The starting design is an antibody Fv positioned against a hydrogenase maturation protease from Campylobacter. Structures and binding effects here are computed predictions, with no experimental measurements behind them.

Target sequence, possibly a single domain: MKKAILCVGNELRGDDAIGIELGKLIEREYSDYKVFYGYDTPEDEVYAIKTYEPDLVLIIDAAVGDDDSLEAEFMQNEAGIAFNTHTLPIHILARFIGEFCPKVLFLALFIKPENFAGIRQGLSNHGEKILKAGFEKFKQLNSILNTKD

Starting design: VH: DVQLQESGPSLVKPSQTLSLTCSVTGDSSTIGFWSWIRKFPGNRLEYMGYVSYSGRTYYNPSLKSRISITRDTSKNQYYLDLNSVTTEDTATYYCANGELGYWGQGTLVTVSA VL: DIVLTQSPATLSVTPGNSVSLSCRASQSVFNFLHWYQQKSHESPRLLIKYASTLDSGIPSRFSGSGSGTDFTLSINSVETEDFGMYFCQQSLVFPETFGGGTKLEIK

This is the structural model for those sequences.
Amino acid sequence: MKKAILCVGNELRGDDAIGIELGKLIEREYSDYKVFYGYDTPEDEVYAIKTYEPDLVLIIDAAVGDDDSLEAEFMQNEAGIAFNTHTLPIHILARFIGEFCPKVLFLALFIKPENFAGIRQGLSNHGEKILKAGFEKFKQLNSILNTKD
Amino acid sequence: DVQLQESGPSLVKPSQTLSLTCSVTGDSSTIGFWSWIRKFPGNRLEYMGYVSYSGRTYYNPSLKSRISITRDTSKNQYYLDLNSVTTEDTATYYCANGELGYWGQGTLVTVSA
Amino acid sequence: DIVLTQSPATLSVTPGNSVSLSCRASQSVFNFLHWYQQKSHESPRLLIKYASTLDSGIPSRFSGSGSGTDFTLSINSVETEDFGMYFCQQSLVFPETFGGGTKLEIK
């Protein structure tokens, strides 16, 4: 099974970097995932991902949720998202990738709008909490994917 | 918008190859994966595998070396071959899209001497 | 393989009453759990996708809930056309797997 991660975010916009940071953690600690850094134009990576021919793609991106208690969730569409931090809706991106990949998952990392306004670098304290929550959610997925045999 | 129809023999002898065709029609270009599923007597459903538009396949490990799924994109047809069948392969066979939202009508295949 | 255990195996109900059907996964599938209806001599019909989202054209008396390992399909005020088999299916891990089904029958 070939597994890919597509990380979305902007490292110059505070907590909007969180998907990139999670991608870096996964790449550092898990060698069986190929990480693609899409930044704020994730559609530019689609051809490279297609050429890799993954069996699973996990898209990781920041979102602002309707519920302040949301931390990290697997999502299928924009329901429960007040707005996303990029111009292309994730479900459209997932549909493009789904033309050549049989399993496309979306992990939404729920950040606060005040923590990605303006130009800044580094995660807020809340961003670090959400990064940890996202990584725990990823580890659960990885455990499920690897419990066979 | 998508219609699927299975076709092929309704009776196959043990040790032979079961061959079915899925014909896909309708106005859809969004789903590139086509699945085969079977339902045994007693209502047990088994996911058999898929083929993509580009020819990538996945086969359920329970069927490993016996199953082959292929396609002819010019005809918009998808094929199931199941080798060395036994009476335990008697089932209703369905084709479906990748999300299993659209299913064919199913075709009963009986494996009997 | 992820095993999906449905209960009860058979559920008898008088039309007009409400019912709940259970599906339990052997490991977490998050919300990648779907529900199908199959009547005699018909193909499976997708009812609920991703635990709780109604598929297009499905009556609002159907609803789904749960996440992780425990999932419920609810039918509010069962109608005579609702009798048949109900299956859950997980789509997270290959091979995708189905539950053993619940037969909904008239009491």

Numbering is sequential along each chain. Antibody residues are marked VH or VL, and unmarked residues belong to the target.

VH F33 lies against F100, C101 and P102, where a helix runs into a loop, and VH Y50 also touches P102. VH R56 forms a salt bridge with D55 and hydrogen bonds to the backbone of P54 and F100. VL F30, VL F32 and VL L92 cover a largely hydrophobic patch between the strand residues F74 and L105 and the helix carrying L141 and I144. VL E96 pairs with K103. This is the first working design.

## Mutant 1

With Y to G at VL position 50 and L to A at VL position 92, predicted binding is much weaker. The tyrosine rests on Q76 and the leucine on L105 and I144. The mutant has no reliable pose, but both smaller residues probably leave target surface uncovered.

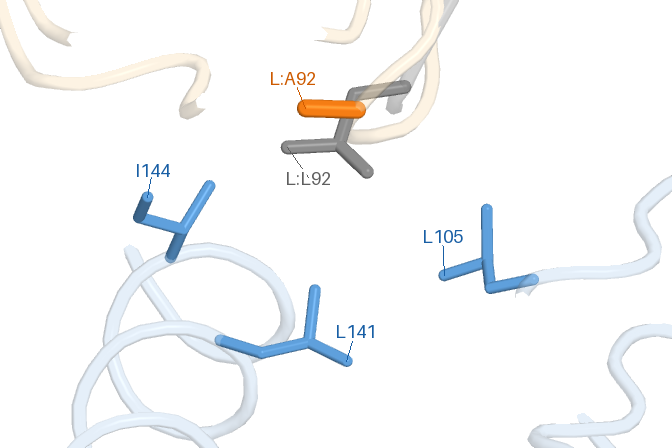
L to A at VL 92 near L105, L141 and I144, with the old side chain gray, the new one orange and the target blue. Throughout, dashed lines are the polar contacts of just the one model drawn; the text goes by what most predictions agree on, which may be fewer bonds.

## Mutant 2

Three CDR-L1 and CDR-L3 replacements, N to R at VL position 31, F to A at 94 and P to M at 95, weaken predicted binding sharply. VL N31 only grazes F74 and Q76, while VL F94 lies on P102 and K103. VL P95 makes no lasting contact but may hold the loop's shape. No dependable pose emerges to separate these effects.

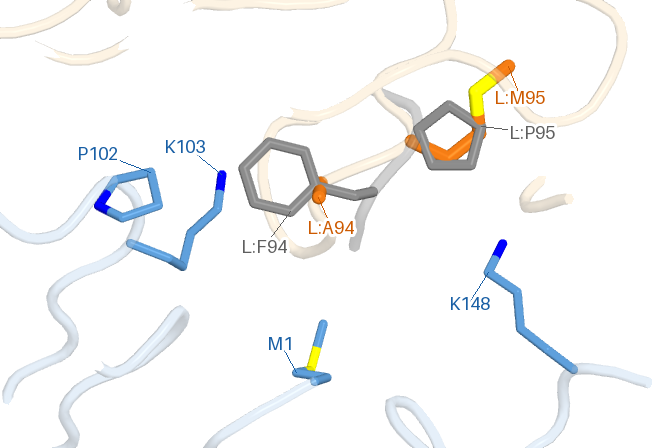
F to A at VL 94 and P to M at VL 95 near P102, K103 and K148, overlaid on the earlier pose.

## Mutant 3

This mutant combines G to M at VH position 32, R to S at VH position 56 and L to F at VL position 92. Predicted binding is far weaker, and the pose is uncertain. Serine lacks the charge and reach that let arginine engage D55 and the nearby backbone. Phenylalanine may also fit poorly against L105 and I144, whereas VH G32 has no stable contact to lose.

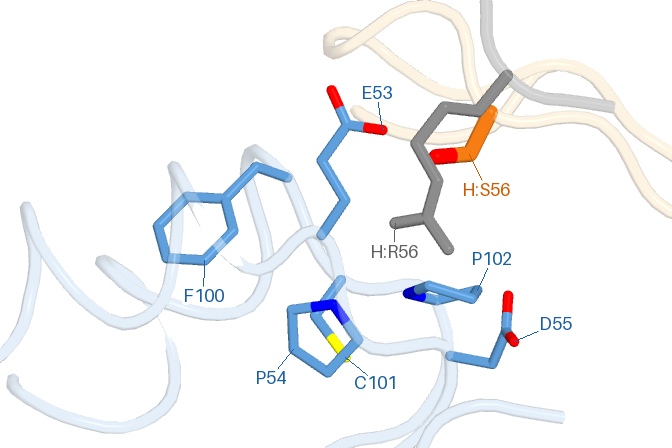
R to S at VH 56 near P54, D55 and F100, overlaid on the earlier pose.

## Mutant 4

P to W at VL position 95 and E to W at VL position 96 give much weaker predicted binding. Tryptophan cannot reproduce the glutamate's salt bridge with K103, and adjacent bulky rings may distort CDR-L3. The model finds no convincing placement.

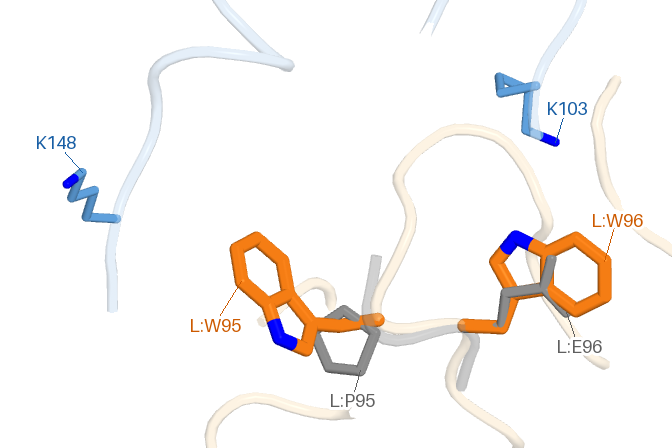
P to W at VL 95 and E to W at VL 96 near K103 and K148.

## Mutant 5

After V to Y at VL position 93 and P to Y at VL position 95, predicted binding is far weaker, with no settled pose. The valine only brushes I144 and L145, and the proline has no regular partner. Lost contacts explain little, so crowding or altered loop shape seems more likely.

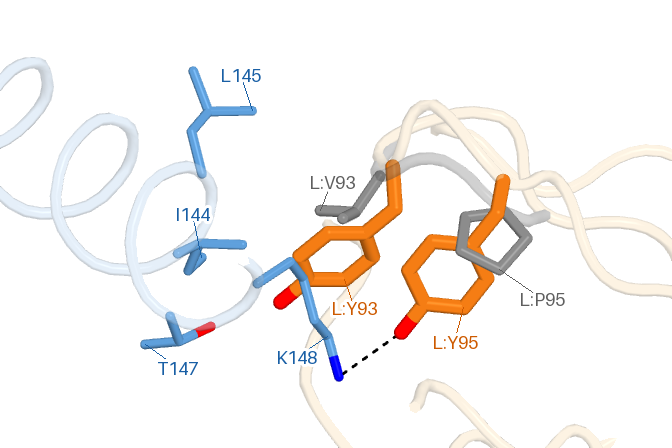
V to Y at VL 93 and P to Y at VL 95 near I144, L145, T147 and K148.

## Mutant 6

The replacements are Y to V at VH position 50, R to S at VH position 56 and P to E at VL position 95. They greatly weaken predicted binding and leave the pose unresolved. The ring beside P102 goes, along with the arginine's link to D55 and the proline's backbone constraint. The latter two losses recur from earlier weaker mutants, so valine need not be responsible.

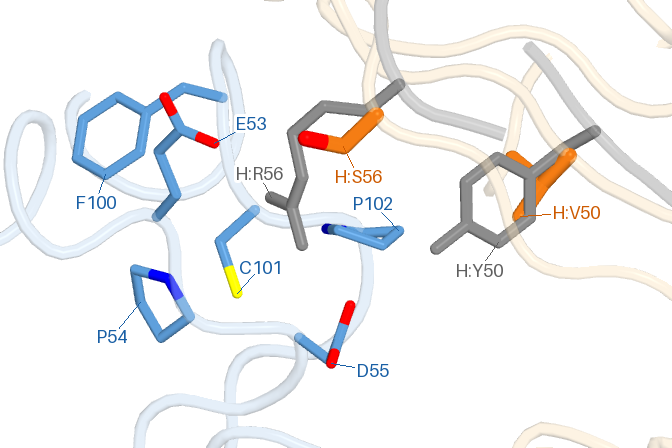
Y to V at VH 50 and R to S at VH 56 near D55, F100 and P102.

## Mutant 7

With Y to F at VH position 50 and G to S at VH position 101, predicted binding is stronger. Phenylalanine touches P102 just as tyrosine does, and neither residue at VH 101, in CDR-H3, keeps contact with the target. The contacts do not explain the gain. This becomes the working design.

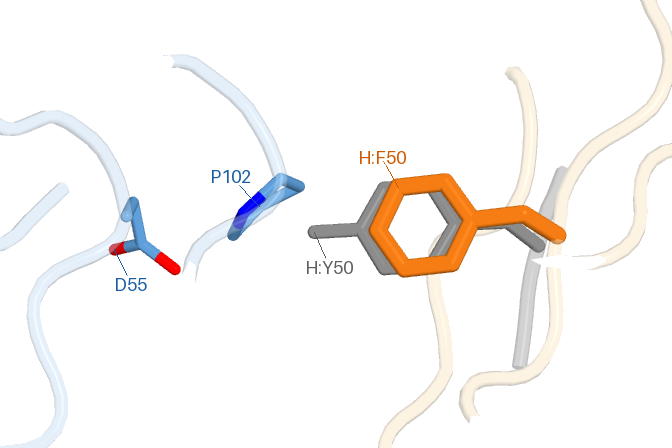
Y to F at VH 50 near D55 and P102.

## Mutant 8

F to K at VH position 50, R to H at VH position 56 and F to L at VL position 30 make predicted binding much weaker. No trustworthy pose results. Lysine puts a charge beside nonpolar P102, and histidine, short and mostly neutral, is a poor partner for D55. Leucine probably fills less of the site that VL F30 occupies among F74, K137, Q140, L141 and I144. The working design stands.

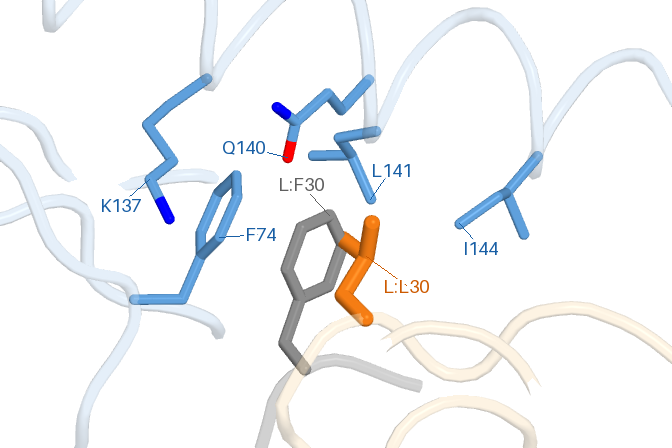
F to L at VL 30 near F74, K137, Q140, L141 and I144.

## Mutant 9

F to N at VH position 50 and S to E at VH position 54 strengthen predicted binding. Unlike the serine, the glutamate reaches the target, forming a salt bridge with helix residue K50. Asparagine gives up the contact with P102, and VL F94 loses its packing, but VH Y58 gains a hydrogen bond to D55. The new charge pair plausibly helps, though it is not tested alone. Both replacements enter the working design.

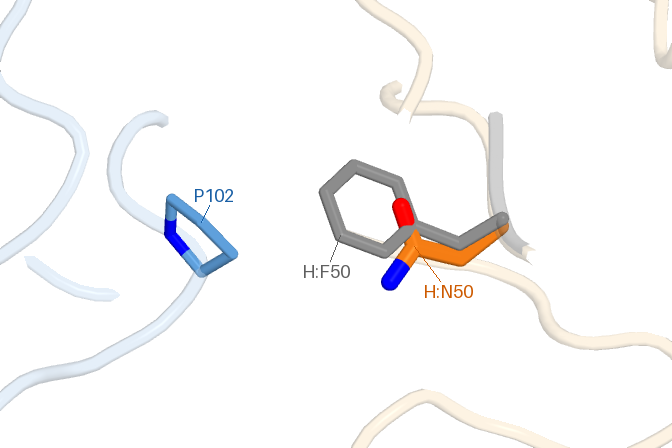
F to N at VH 50 near P102.

## Mutant 10

Here G to F at VH position 32, Y to K at VH position 53 and G to L at VH position 98 yield stronger predicted binding. Phenylalanine rests on E99, which glycine only skims, and leucine adds contact with P102. VH 53 has no consistent partner before or after. VL F94 returns to P102, while VH Y58 leaves D55 and VL D1 sits near the like-charged D149. Added nonpolar coverage may outweigh these costs. All three replacements join the working design.

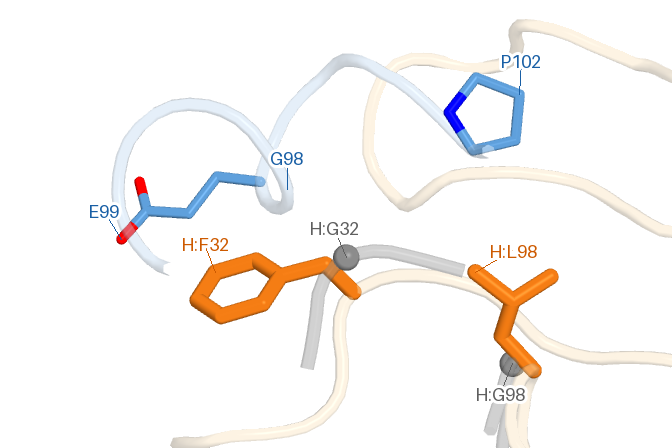
G to F at VH 32 and G to L at VH 98 near G98, E99 and P102.

## Mutant 11

With F to I at VH position 33 and S to F at VL position 28, predicted binding becomes far weaker. Isoleucine keeps P102 but loses F100 and C101, suggesting that a flat ring covers this turn better. VL F28 gains packing against Q140 and I144, yet hydrogen bonds from VL Q27 to T147 and from VL N31 to the F74 backbone disappear. Neither replacement is kept.

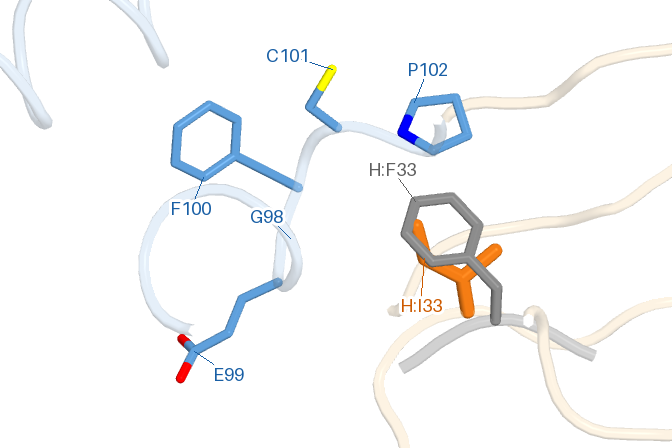
F to I at VH 33 near F100, C101 and P102.

## Mutant 12

R to G at VH position 56, F to Q at VL position 32 and F to L at VL position 94 leave predicted binding much weaker. Glycine forfeits the D55 salt bridge and the backbone hydrogen bonds to E53, P54 and F100. Glutamine retains L105 and hydrogen bonds to K103 but loses F74, while leucine falls away from P102 and K103. The new hydrogen bond apparently cannot offset these losses.

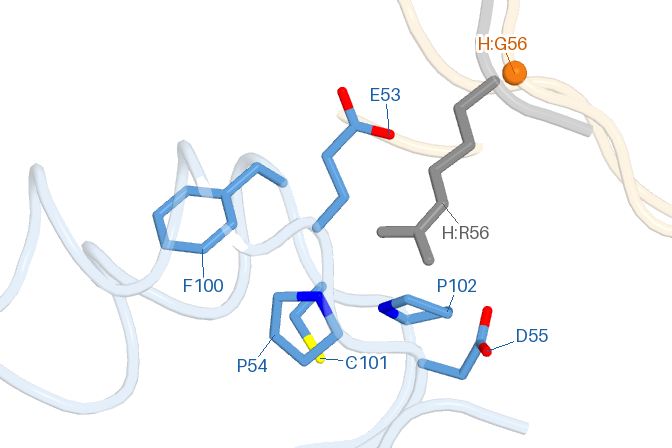
R to G at VH 56 near E53, P54, D55 and F100.

## Mutant 13

For E to Q at VH position 54 with F to Q at VL position 30, predicted binding is far weaker. The Fv adopts a different pose, with VH Q54 against K24 and VL Q30 just reaching A117. Removing the charge facing K50 and the ring beside F74 and L141 probably undermines the original site at both ends.

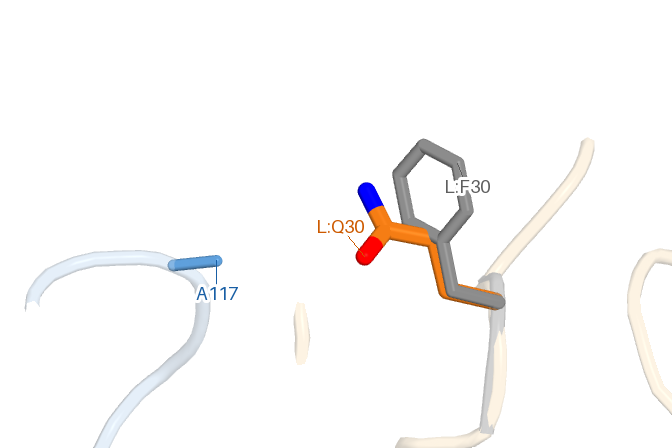
F to Q at VL 30 near A117, with the old binder overlaid on the new pose.

## Mutant 14

Pairing F to A at VH position 33 with Y to F at VL position 50 weakens predicted binding greatly, and no clear pose remains. Alanine is too small to span F100, C101 and P102. The VL replacement keeps a ring for Q76 and removes only a hydroxyl, making the VH change the likelier cause.

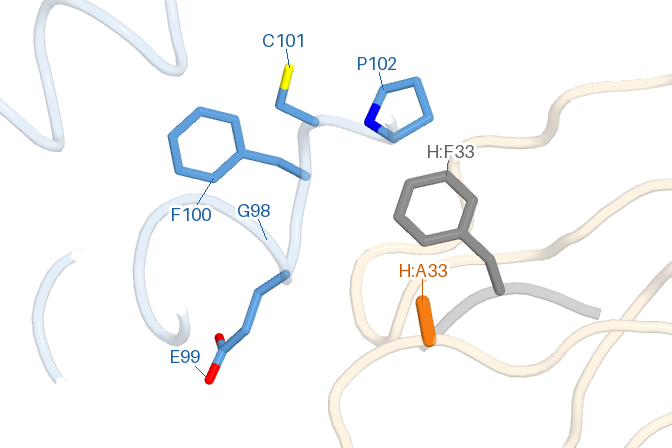
F to A at VH 33 near F100, C101 and P102.

## Mutant 15

F to Y at VH position 33 and S to H at VL position 91 give weaker predicted binding. Tyrosine hydrogen bonds to the backbone of G98, F100 and C101 and lies against E99 and P102, but no longer packs against F100 and C101. Histidine preserves serine's backbone hydrogen bond to K103. Burying the hydroxyl or accommodating histidine may cost more than the new bonds return.

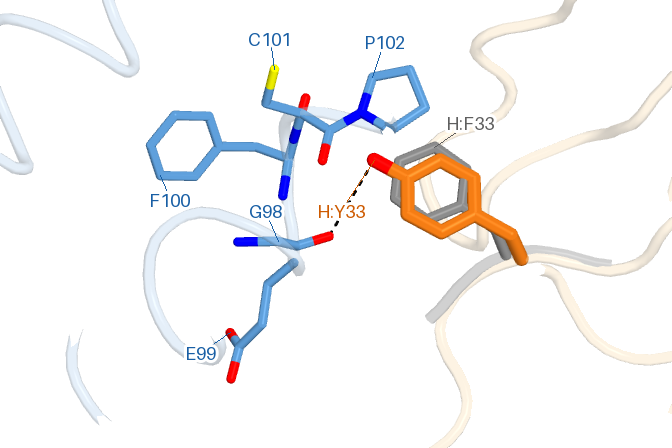
F to Y at VH 33 near G98, E99, F100, C101 and P102.

## Mutant 16

With S to N at VL position 28 and F to N at VL position 94, predicted binding is essentially unchanged. VL N28 sits more firmly on I144 than serine does. VL N94 loses P102 and only grazes K103, and VL Q27 loses its hydrogen bond to T147. The ring at VL 94 seems dispensable here, although the other replacement may compensate. The working design stays as it is.

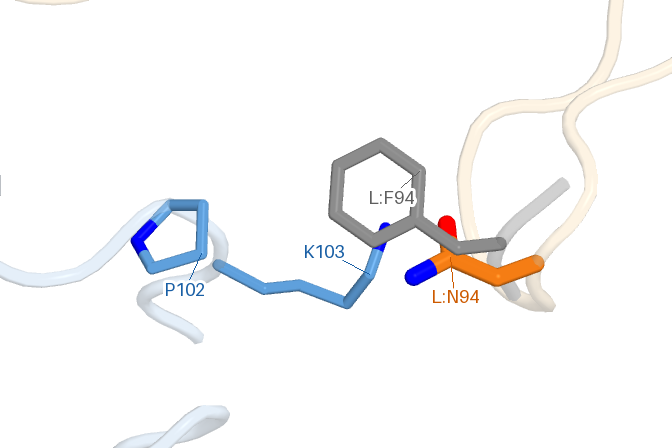
F to N at VL 94 near P102 and K103.

## The resulting design

The best design is mutant 10, with a confidently modelled interface and much stronger predicted binding than the start. Its replacements are all in VH: G to F at 32, Y to N at 50, Y to K at 53, S to E at 54, G to L at 98 and G to S at 101.

Final sequence: VH: DVQLQESGPSLVKPSQTLSLTCSVTGDSSTIFFWSWIRKFPGNRLEYMGNVSKEGRTYYNPSLKSRISITRDTSKNQYYLDLNSVTTEDTATYYCANLELSYWGQGTLVTVSA VL: DIVLTQSPATLSVTPGNSVSLSCRASQSVFNFLHWYQQKSHESPRLLIKYASTLDSGIPSRFSGSGSGTDFTLSINSVETEDFGMYFCQQSLVFPETFGGGTKLEIK

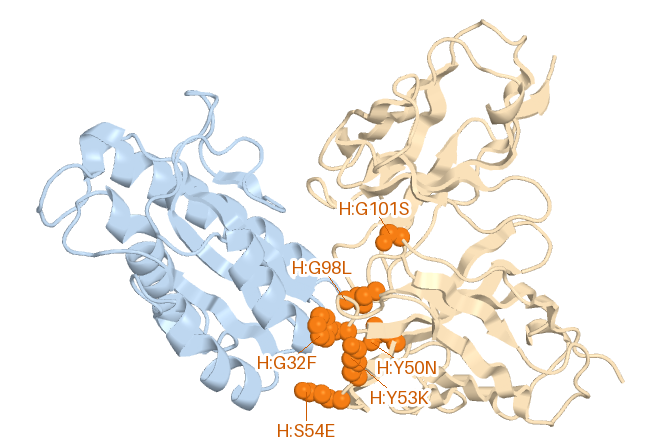
The final complex, with the target pale blue, the binder pale orange and side chains that differ from the start as orange spheres.

## What the target wants

Every mutant combines replacements, so preferences at single positions are inferences. The predictions favor nonpolar coverage from E99 to P102, with phenylalanine at VH 33 supported by VH F32 and VH L98. They also favor VL F30, VL F32 and VL L92 over the patch formed by F74, L105, L141 and I144, with VL Y50 beside Q76.

Around these patches, they favor complementary charges: VH R56 for D55 and the nearby backbone, VH E54 for K50, and VL E96 for K103. Rings at VH 50 and VL 94 appear less necessary.

The changes to avoid are replacing VH R56, shrinking VH F33 or VL F30 or making them more polar, and crowding CDR-L3. VL P95 is also best retained despite its lack of contact, since every mutant that replaces it has much weaker predicted binding.